Designing a minibinder for an ANR family transcriptional regulator

The target is an ANR family transcriptional regulator from Limnobaculum, possibly a single domain of it.

Target sequence: MEIISKVETLRQALQVYGELTAYELYQHTGIPTDQIGMLLRHNINNDVVGRGWKGKNRSYRLLPEGERKAKKPRTEKDYQNAVSVLSKTVERLFPDIAAQAVEREKAADYDNAVPLWLQAKGLAALDINIEYCHHRAQFCMAALDRGWSRQEGGV

Starting minibinder: SAVAELKEELLDNGELPLEKVESTLEKLVSEFKKKTSSPGASGAEIAKELGKLQNNFKKIEKMLAEWKKHPGDDADEGAEILDQIN

The two are predicted to dock like this:
Amino acid sequence: MEIISKVETLRQALQVYGELTAYELYQHTGIPTDQIGMLLRHNINNDVVGRGWKGKNRSYRLLPEGERKAKKPRTEKDYQNAVSVLSKTVERLFPDIAAQAVEREKAADYDNAVPLWLQAKGLAALDINIEYCHHRAQFCMAALDRGWSRQEGGV
Amino acid sequence: SAVAELKEELLDNGELPLEKVESTLEKLVSEFKKKTSSPGASGAEIAKELGKLQNNFKKIEKMLAEWKKHPGDDADEGAEILDQIN
């Protein structure tokens, strides 16, 4: 059994009855009027559905097939490109967070350096960077425990 | 919000708007850096803001995964699902 989407339901109503307002679409389909604009947005942008006015009310109609933009297929390559951009963005955060951890450590502000080193460890992609952050976090924790922090005479 | 604008682009277009993905990520990182560049920012505060940033990255990852699940002719169903994310 195939499930008909809300968008297909709206398009079928426009096919059968012609130009309809959001309220008329609700009357034929049961789909709430506040959802109709969002549900049809893609079809409006691709010239499958046109907008107009019936008096003061926004209306919708199917556009002739000759006026419609061709739909383009969604590809795995496009998805992988976007995922790669996201992954690279995460990787670039590592040096920024690590630099802030180094800054706190140099200032003997170990209470603040520890969480930064642990965050940098979680962002690191390369094992050498993970191990480095781990060792610096351990050093800062030990320094904190020994009272070496600059705050309040700890250094 | 930048994530909401990306969601609109994914809903409005059958093609993946890679430039919009890039600009959205740049905005999120910039806002993070602006909030965490204060000299008085604690490591705990920075970790908290990083957590918020990572949550937005997870939202974007989910939006992209949903976009992929609804190839071409199924974009209408994807619009319904994407609208529920956030």

Every structure and binding change here is a computer prediction, not an experimental observation.

1. Q: Is predicted binding gained or reduced with D73N? A: Neither; it is about unchanged. Binder Asp73, in a loop, only grazes target Lys71, and the uncharged Asn grazes Lys71 and His42. Such a marginal contact apparently has little need of a charge. The starting sequence remains the working design.

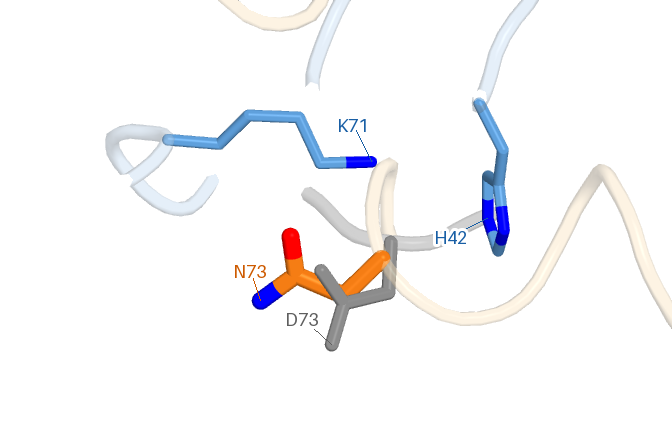
D73N near target His42 and Lys71, with the old side chain gray, the new one orange and target residues blue. Here and below, any dashes link polar atoms that lie close in one sampled model; the text counts only contacts that most of the models share.

2. Q: Which is predicted to bind more strongly, the working design or a mutant with G14K, Q54M, P71Q and L82F? A: The mutant appears stronger and becomes the working design. The binder repositions, and loop residue 14 trades a backbone hydrogen bond to target Arg74 for packing on Asn45 and a salt bridge with Asp47, though it nears the like-charged Lys69. In helix 3, Met54 packs against target Val90 and Leu123, where Gln made only glancing contacts. Gln71, replacing a barely engaged Pro in that helix, hydrogen-bonds to target Asn45 and rests on Thr75. Loop residue Phe82 reaches target Met38, whereas Leu had no steady partner. Added hydrophobic packing may outweigh the loss of salt bridges to target Arg41, but no single edit can take the credit.

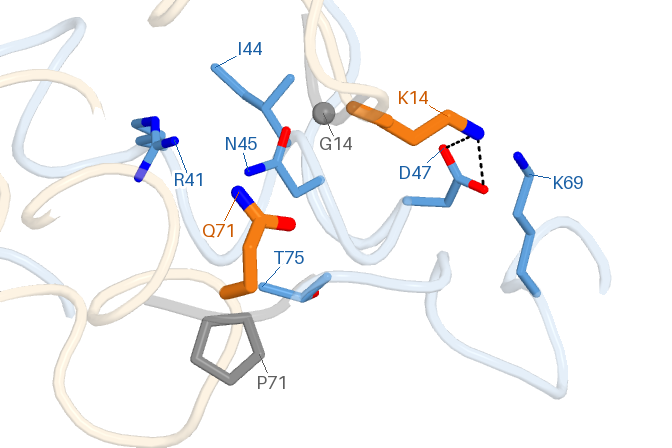
G14K and P71Q with target Asn45, Asp47, Lys69 and Thr75, the old binder overlaid on the new pose.

3. Q: Do K7R, K68A, A79L and N86Q together weaken or strengthen predicted binding? A: They weaken it and are dropped. In helix 3, binder Lys68 packs on target Thr75 and Tyr79 and pairs with Glu76; Ala keeps only Tyr79. Loop residue 79 loses target Leu39 on becoming Leu, while positions 7 (helix 1) and 86 (the tail) make no steady contact either way. The missing salt bridge is a plausible cause, though it is not tested alone.

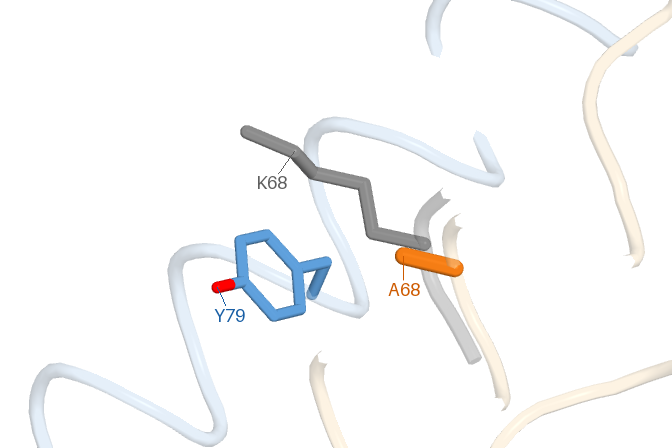
K68A beside target Tyr79, the old binder overlaid on the new pose.

4. Q: Does E80A make the binder less effective in the model? A: No, about equally effective, and the edit is not kept. Neither Glu nor Ala at this loop position holds a steady target contact. Binder Gln71 loses its hydrogen bond to target Asn45 as the pose shifts, which suggests that bond is dispensable.

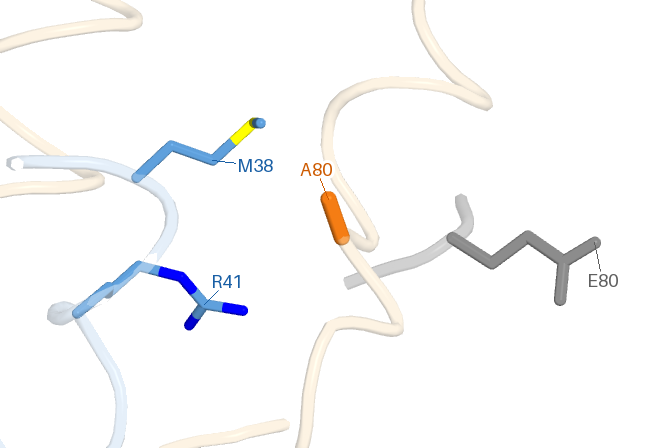
E80A with target Met38 and Arg41, the old binder overlaid on the new pose.

5. Q: Would D76I strengthen the binder's predicted grip? A: No, binding stays roughly where it is, as does the working design. The binder's loop residue Asp76 hydrogen-bonds to target Ser5 and packs on Val7. Ile cannot form that side-chain bond and lies against Arg41 and His42 instead, seemingly an even trade.

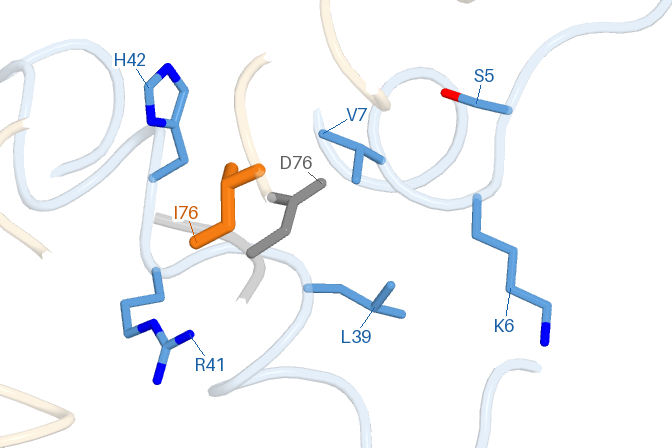
D76I among target Ser5, Val7, Arg41 and His42.

6. Q: How does A65V look for predicted binding? A: Unremarkable, with no clear change, so Ala stays. In helix 3, binder Ala65 just brushes target Tyr79, and the larger Val packs against it. That extra contact brings no evident benefit.

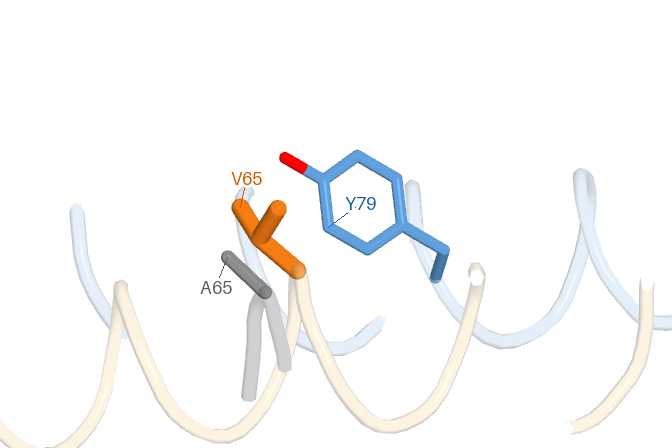
A65V next to target Tyr79.

7. Q: Is computed binding gained or reduced with K14G, F57L, W67M and D76E? A: Reduced, and the mutant is set aside. In helix 3, binder Phe57 spans target Leu86, Thr89, Val90 and Leu93, while Leu reaches only Leu86. Further along, Trp67 lies against target Arg41, Thr75 and Asp78, which Met exchanges for Tyr79. In the loops, Gly14 forfeits the salt bridge to target Asp47, and Glu76 finds no steady partner. Shrinking two aromatic side chains probably costs packing, although the edits cannot be separated.

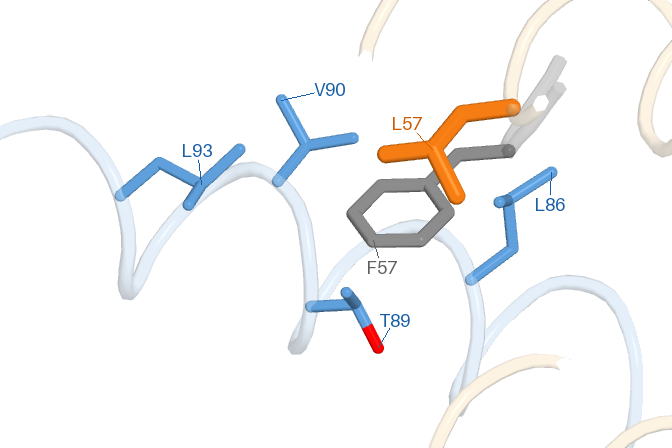
F57L facing target Leu86, Thr89, Val90 and Leu93.

8. Q: Which ranks higher for predicted binding, the D76A mutant or the working design? A: Neither; they look equivalent, and Asp is retained. Ala gives up the loop's contacts with target Ser5 and Val7 and merely skims His42. With Ile also tolerated, binder position 76 seems to contribute little.

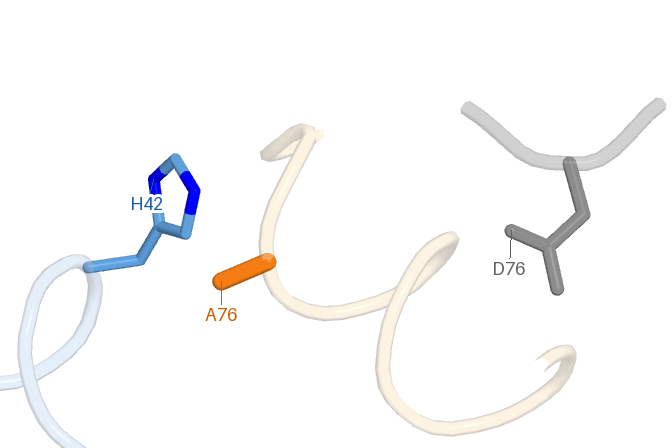
D76A near target His42, the old binder overlaid on the new pose.

9. Q: Do I46L, L53S, L64F and A75R weaken or strengthen modelled binding? A: They weaken it greatly and are discarded. Along helix 3, residue 46 moves from target Leu116 to Gln100, and the small, polar Ser53 loses Leu's contact with target Leu93. In the same helix, Phe64 adds target Val83 and Leu86 to the Tyr79 and Ala82 that Leu covers. In the loop, Arg75 loses Ala's faint touch on target His42. Phe64 touches more, yet its bulk may help displace the helix; the cause is not isolated.

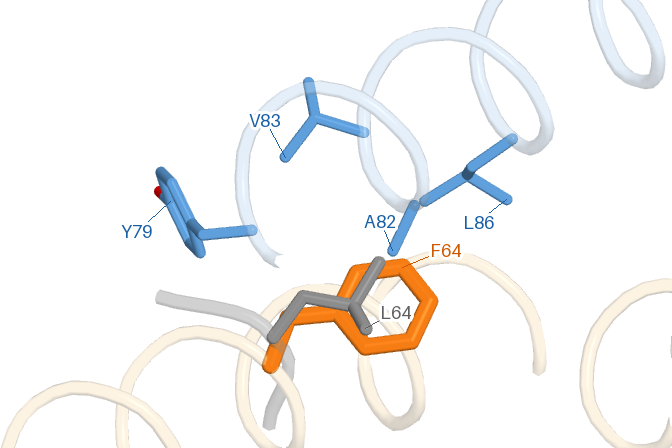
L64F with target Tyr79, Ala82, Val83 and Leu86, the old binder overlaid on the new pose.

10. Q: Does L25V leave the binder less effective, as predicted? A: No, more effective, and this mutant becomes the working design. In helix 2, binder Leu25 packs on target Val85, Leu86 and Thr89; Val keeps Val85 and Thr89. The pose adjusts so that binder Ile60 meets target Leu86 and binder Leu64 meets Val83, while packing on target Leu93 fades. A shorter but still hydrophobic side chain may let helix 3 settle better against this stretch of target helix.

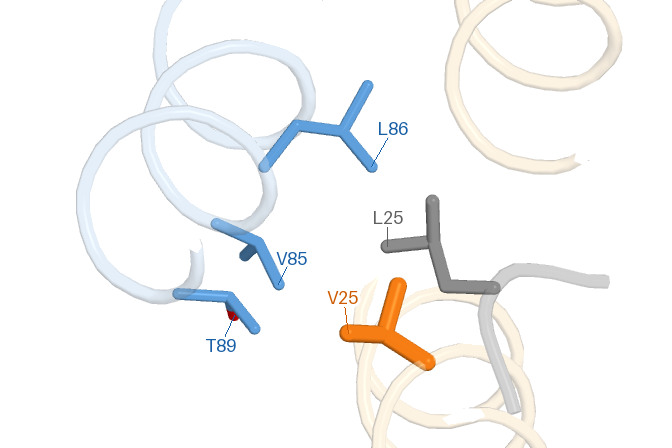
L25V against target Val85, Leu86 and Thr89.

11. Q: Would I46F, F57W, K68E and D74E strengthen the computed grip? A: No, they weaken it severely and are not adopted. With no reliable placement for the mutant, only the old contacts offer clues. In helix 3, Ile46 sits on target Leu116 and Phe57 on Leu86, Thr89 and Val90, where larger rings may not fit. Glu68 would replace that helix's salt bridge to target Glu76 with like charges. Loop residue Asp74 has no steady contact to lose.

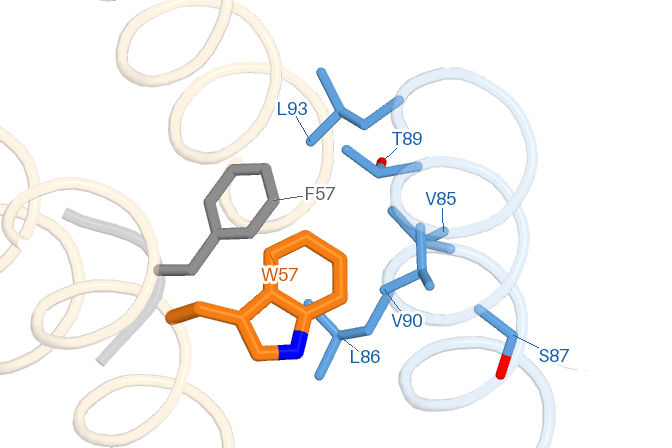
F57W near target Leu86, Thr89 and Val90.

12. Q: How does G78L look for modelled binding? A: Much the same, so Gly stays. This loop position goes from grazing target Arg58 to grazing Arg74. Elsewhere, binder Glu8 regains a salt bridge with target Arg41 while helix 3 loses packing on target Thr75 and Val83, changes that may cancel.

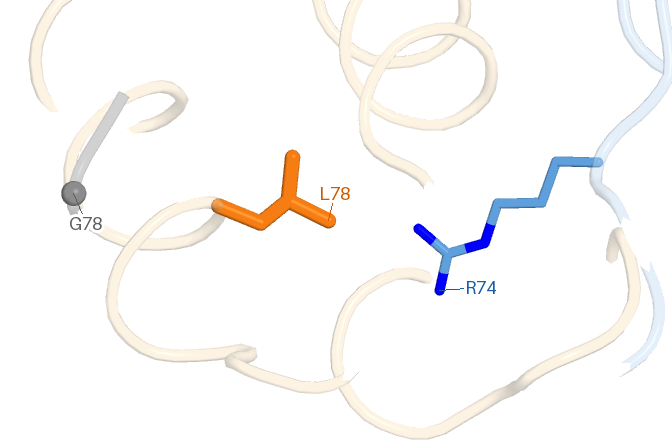
G78L near target Arg74, the old binder overlaid on the new pose.

13. Q: Is predicted binding gained or reduced with L64R? A: Sharply reduced, and Leu is kept. Binder Leu64, in helix 3, nestles against target Tyr79, Ala82 and Val83, whereas the Arg mutant yields no dependable bound structure. This largely nonpolar patch probably cannot accommodate a long, charged side chain.

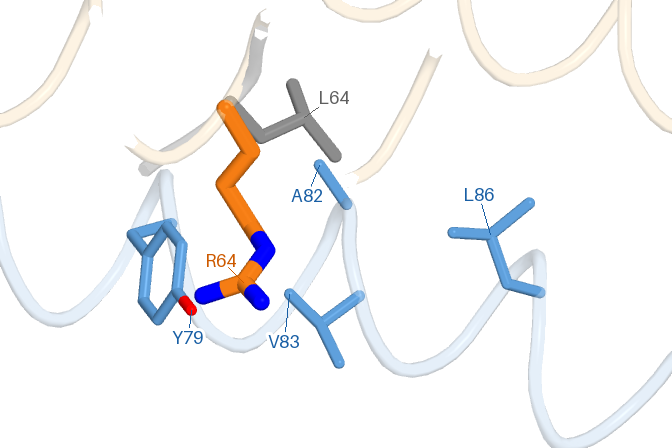
L64R with target Tyr79, Ala82, Val83 and Leu86, the mutant overlaid on the earlier pose.

14. Q: Which is expected to bind more strongly, the F32M mutant or the working design? A: Neither; they look alike, and Phe remains. In helix 2, binder Phe32 only skims target Leu93 and Ile97, and Met skims Leu93. The aromatic ring seems unnecessary at this edge of the interface.

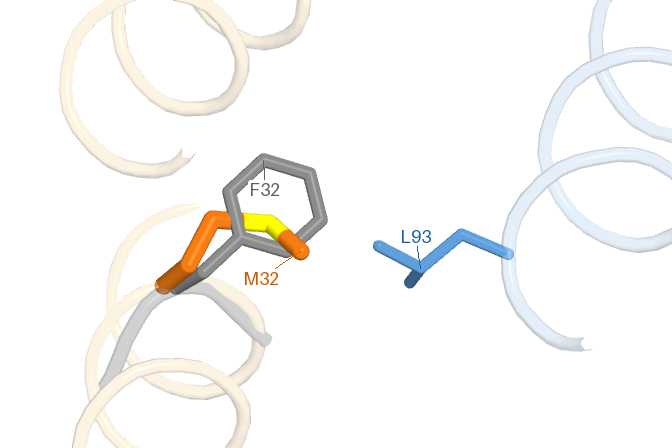
F32M beside target Leu93, the old binder overlaid on the new pose.

15. Q: Do V25E, F32N, F57L and A75V weaken or strengthen predicted binding? A: They weaken it drastically and are rejected. The model cannot settle on a complex. In helix 2, Glu25 would bring a charge to Val's site on target Val85 and Thr89, and Asn32 a polar group near target Leu93. Leu57 removes the helix 3 ring covering target Leu86, Thr89 and Val90, while loop residue Ala75 barely reaches target Arg51 to begin with. Disrupted hydrophobic packing is the likely explanation, with no one edit singled out.

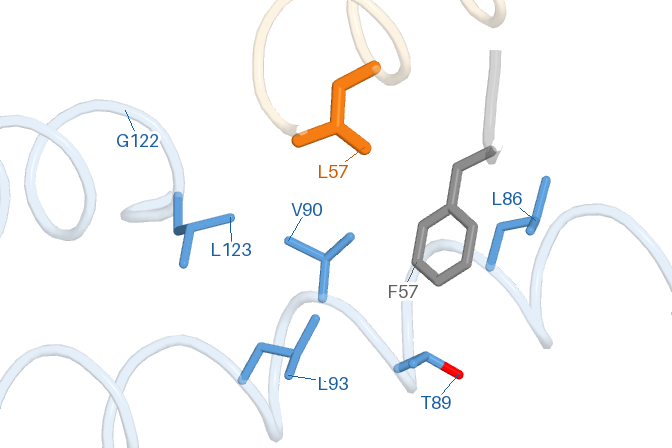
F57L with target Leu86, Thr89, Val90 and Leu93, the mutant overlaid on the earlier pose.

16. Q: Does H70E make the binder less effective in the prediction? A: No, about equally effective, and the edit is left out. Neither His nor Glu at this spot late in helix 3 steadily touches the target, which probably explains why a charge is tolerated.

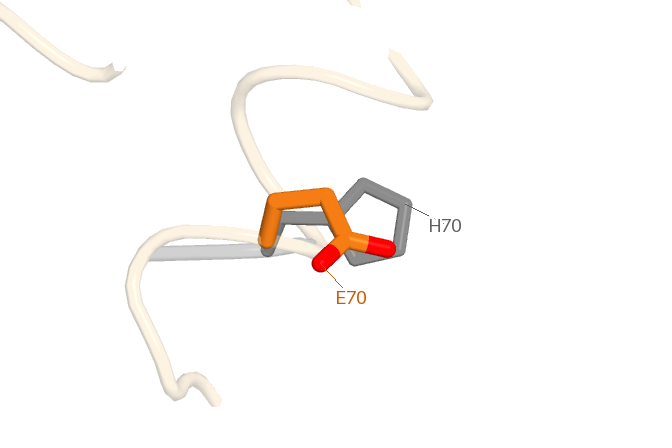
H70E, the old binder overlaid on the new pose, with no target residue close enough to draw.

17. Q: Would L64K strengthen the modelled grip? A: No, it weakens it severely, and Leu stays. As with Arg, no trustworthy pose emerges to replace helix 3's packing on target Tyr79, Ala82 and Val83. Both isolated edits suggest that this site resists burying a positive charge.

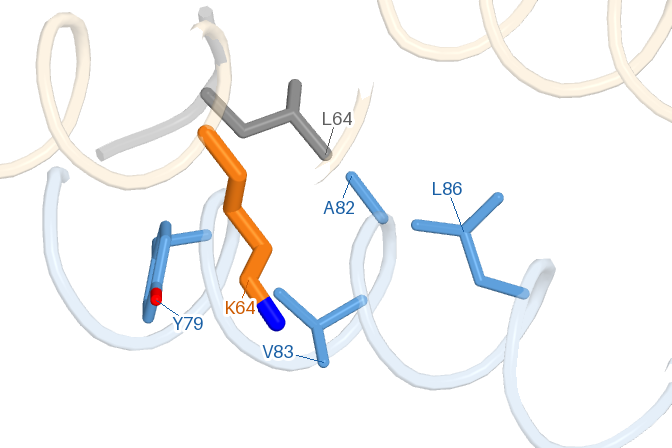
L64K with target Tyr79, Ala82, Val83 and Leu86, the mutant overlaid on the earlier pose.

The best design overall carries G14K, L25V, Q54M, P71Q and L82F and is predicted to bind better than the start, with a confidently modelled interface.

Final sequence: SAVAELKEELLDNKELPLEKVESTVEKLVSEFKKKTSSPGASGAEIAKELGKLMNNFKKIEKMLAEWKKHQGDDADEGAEIFDQIN

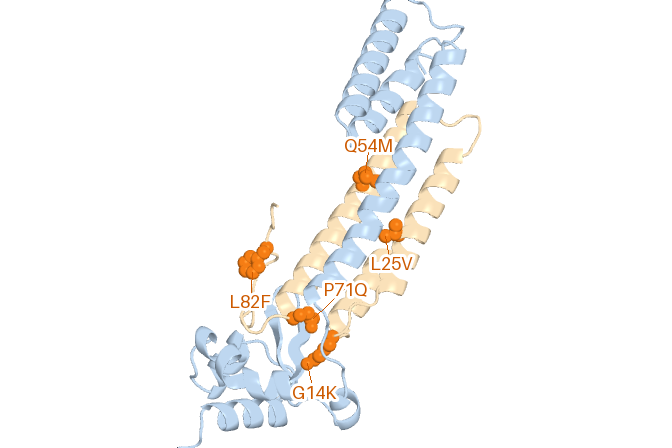
The final complex, with the target pale blue, the binder pale orange and side chains changed from the start as orange spheres.

The predictions favor a hydrophobic binder face along the target helix from Tyr79 to Val90. The clearest evidence supports Leu at binder position 64, rather than Arg or Lys, and the compact Val at 25, rather than Leu. Binder Leu16, Leu18, Val21, Phe57 and Ile60 fill out this face, and Ile46, Leu50 and Met54 extend it toward target Leu116 and Leu123. Every mutant replacing Phe57 fares worse, though always alongside other edits.

At the rim, the predictions lean toward keeping binder Lys14 opposite target Asp47, Lys68 opposite Glu76, and Trp67 against Thr75 and Asp78, again on evidence from combined edits. The single edits at binder positions 32, 65, 70, 73, 76, 78 and 80 make little predicted difference. What the predictions disfavor is charge within the hydrophobic face and, less certainly, smaller or bulkier replacements for its well-packed residues in helix 3.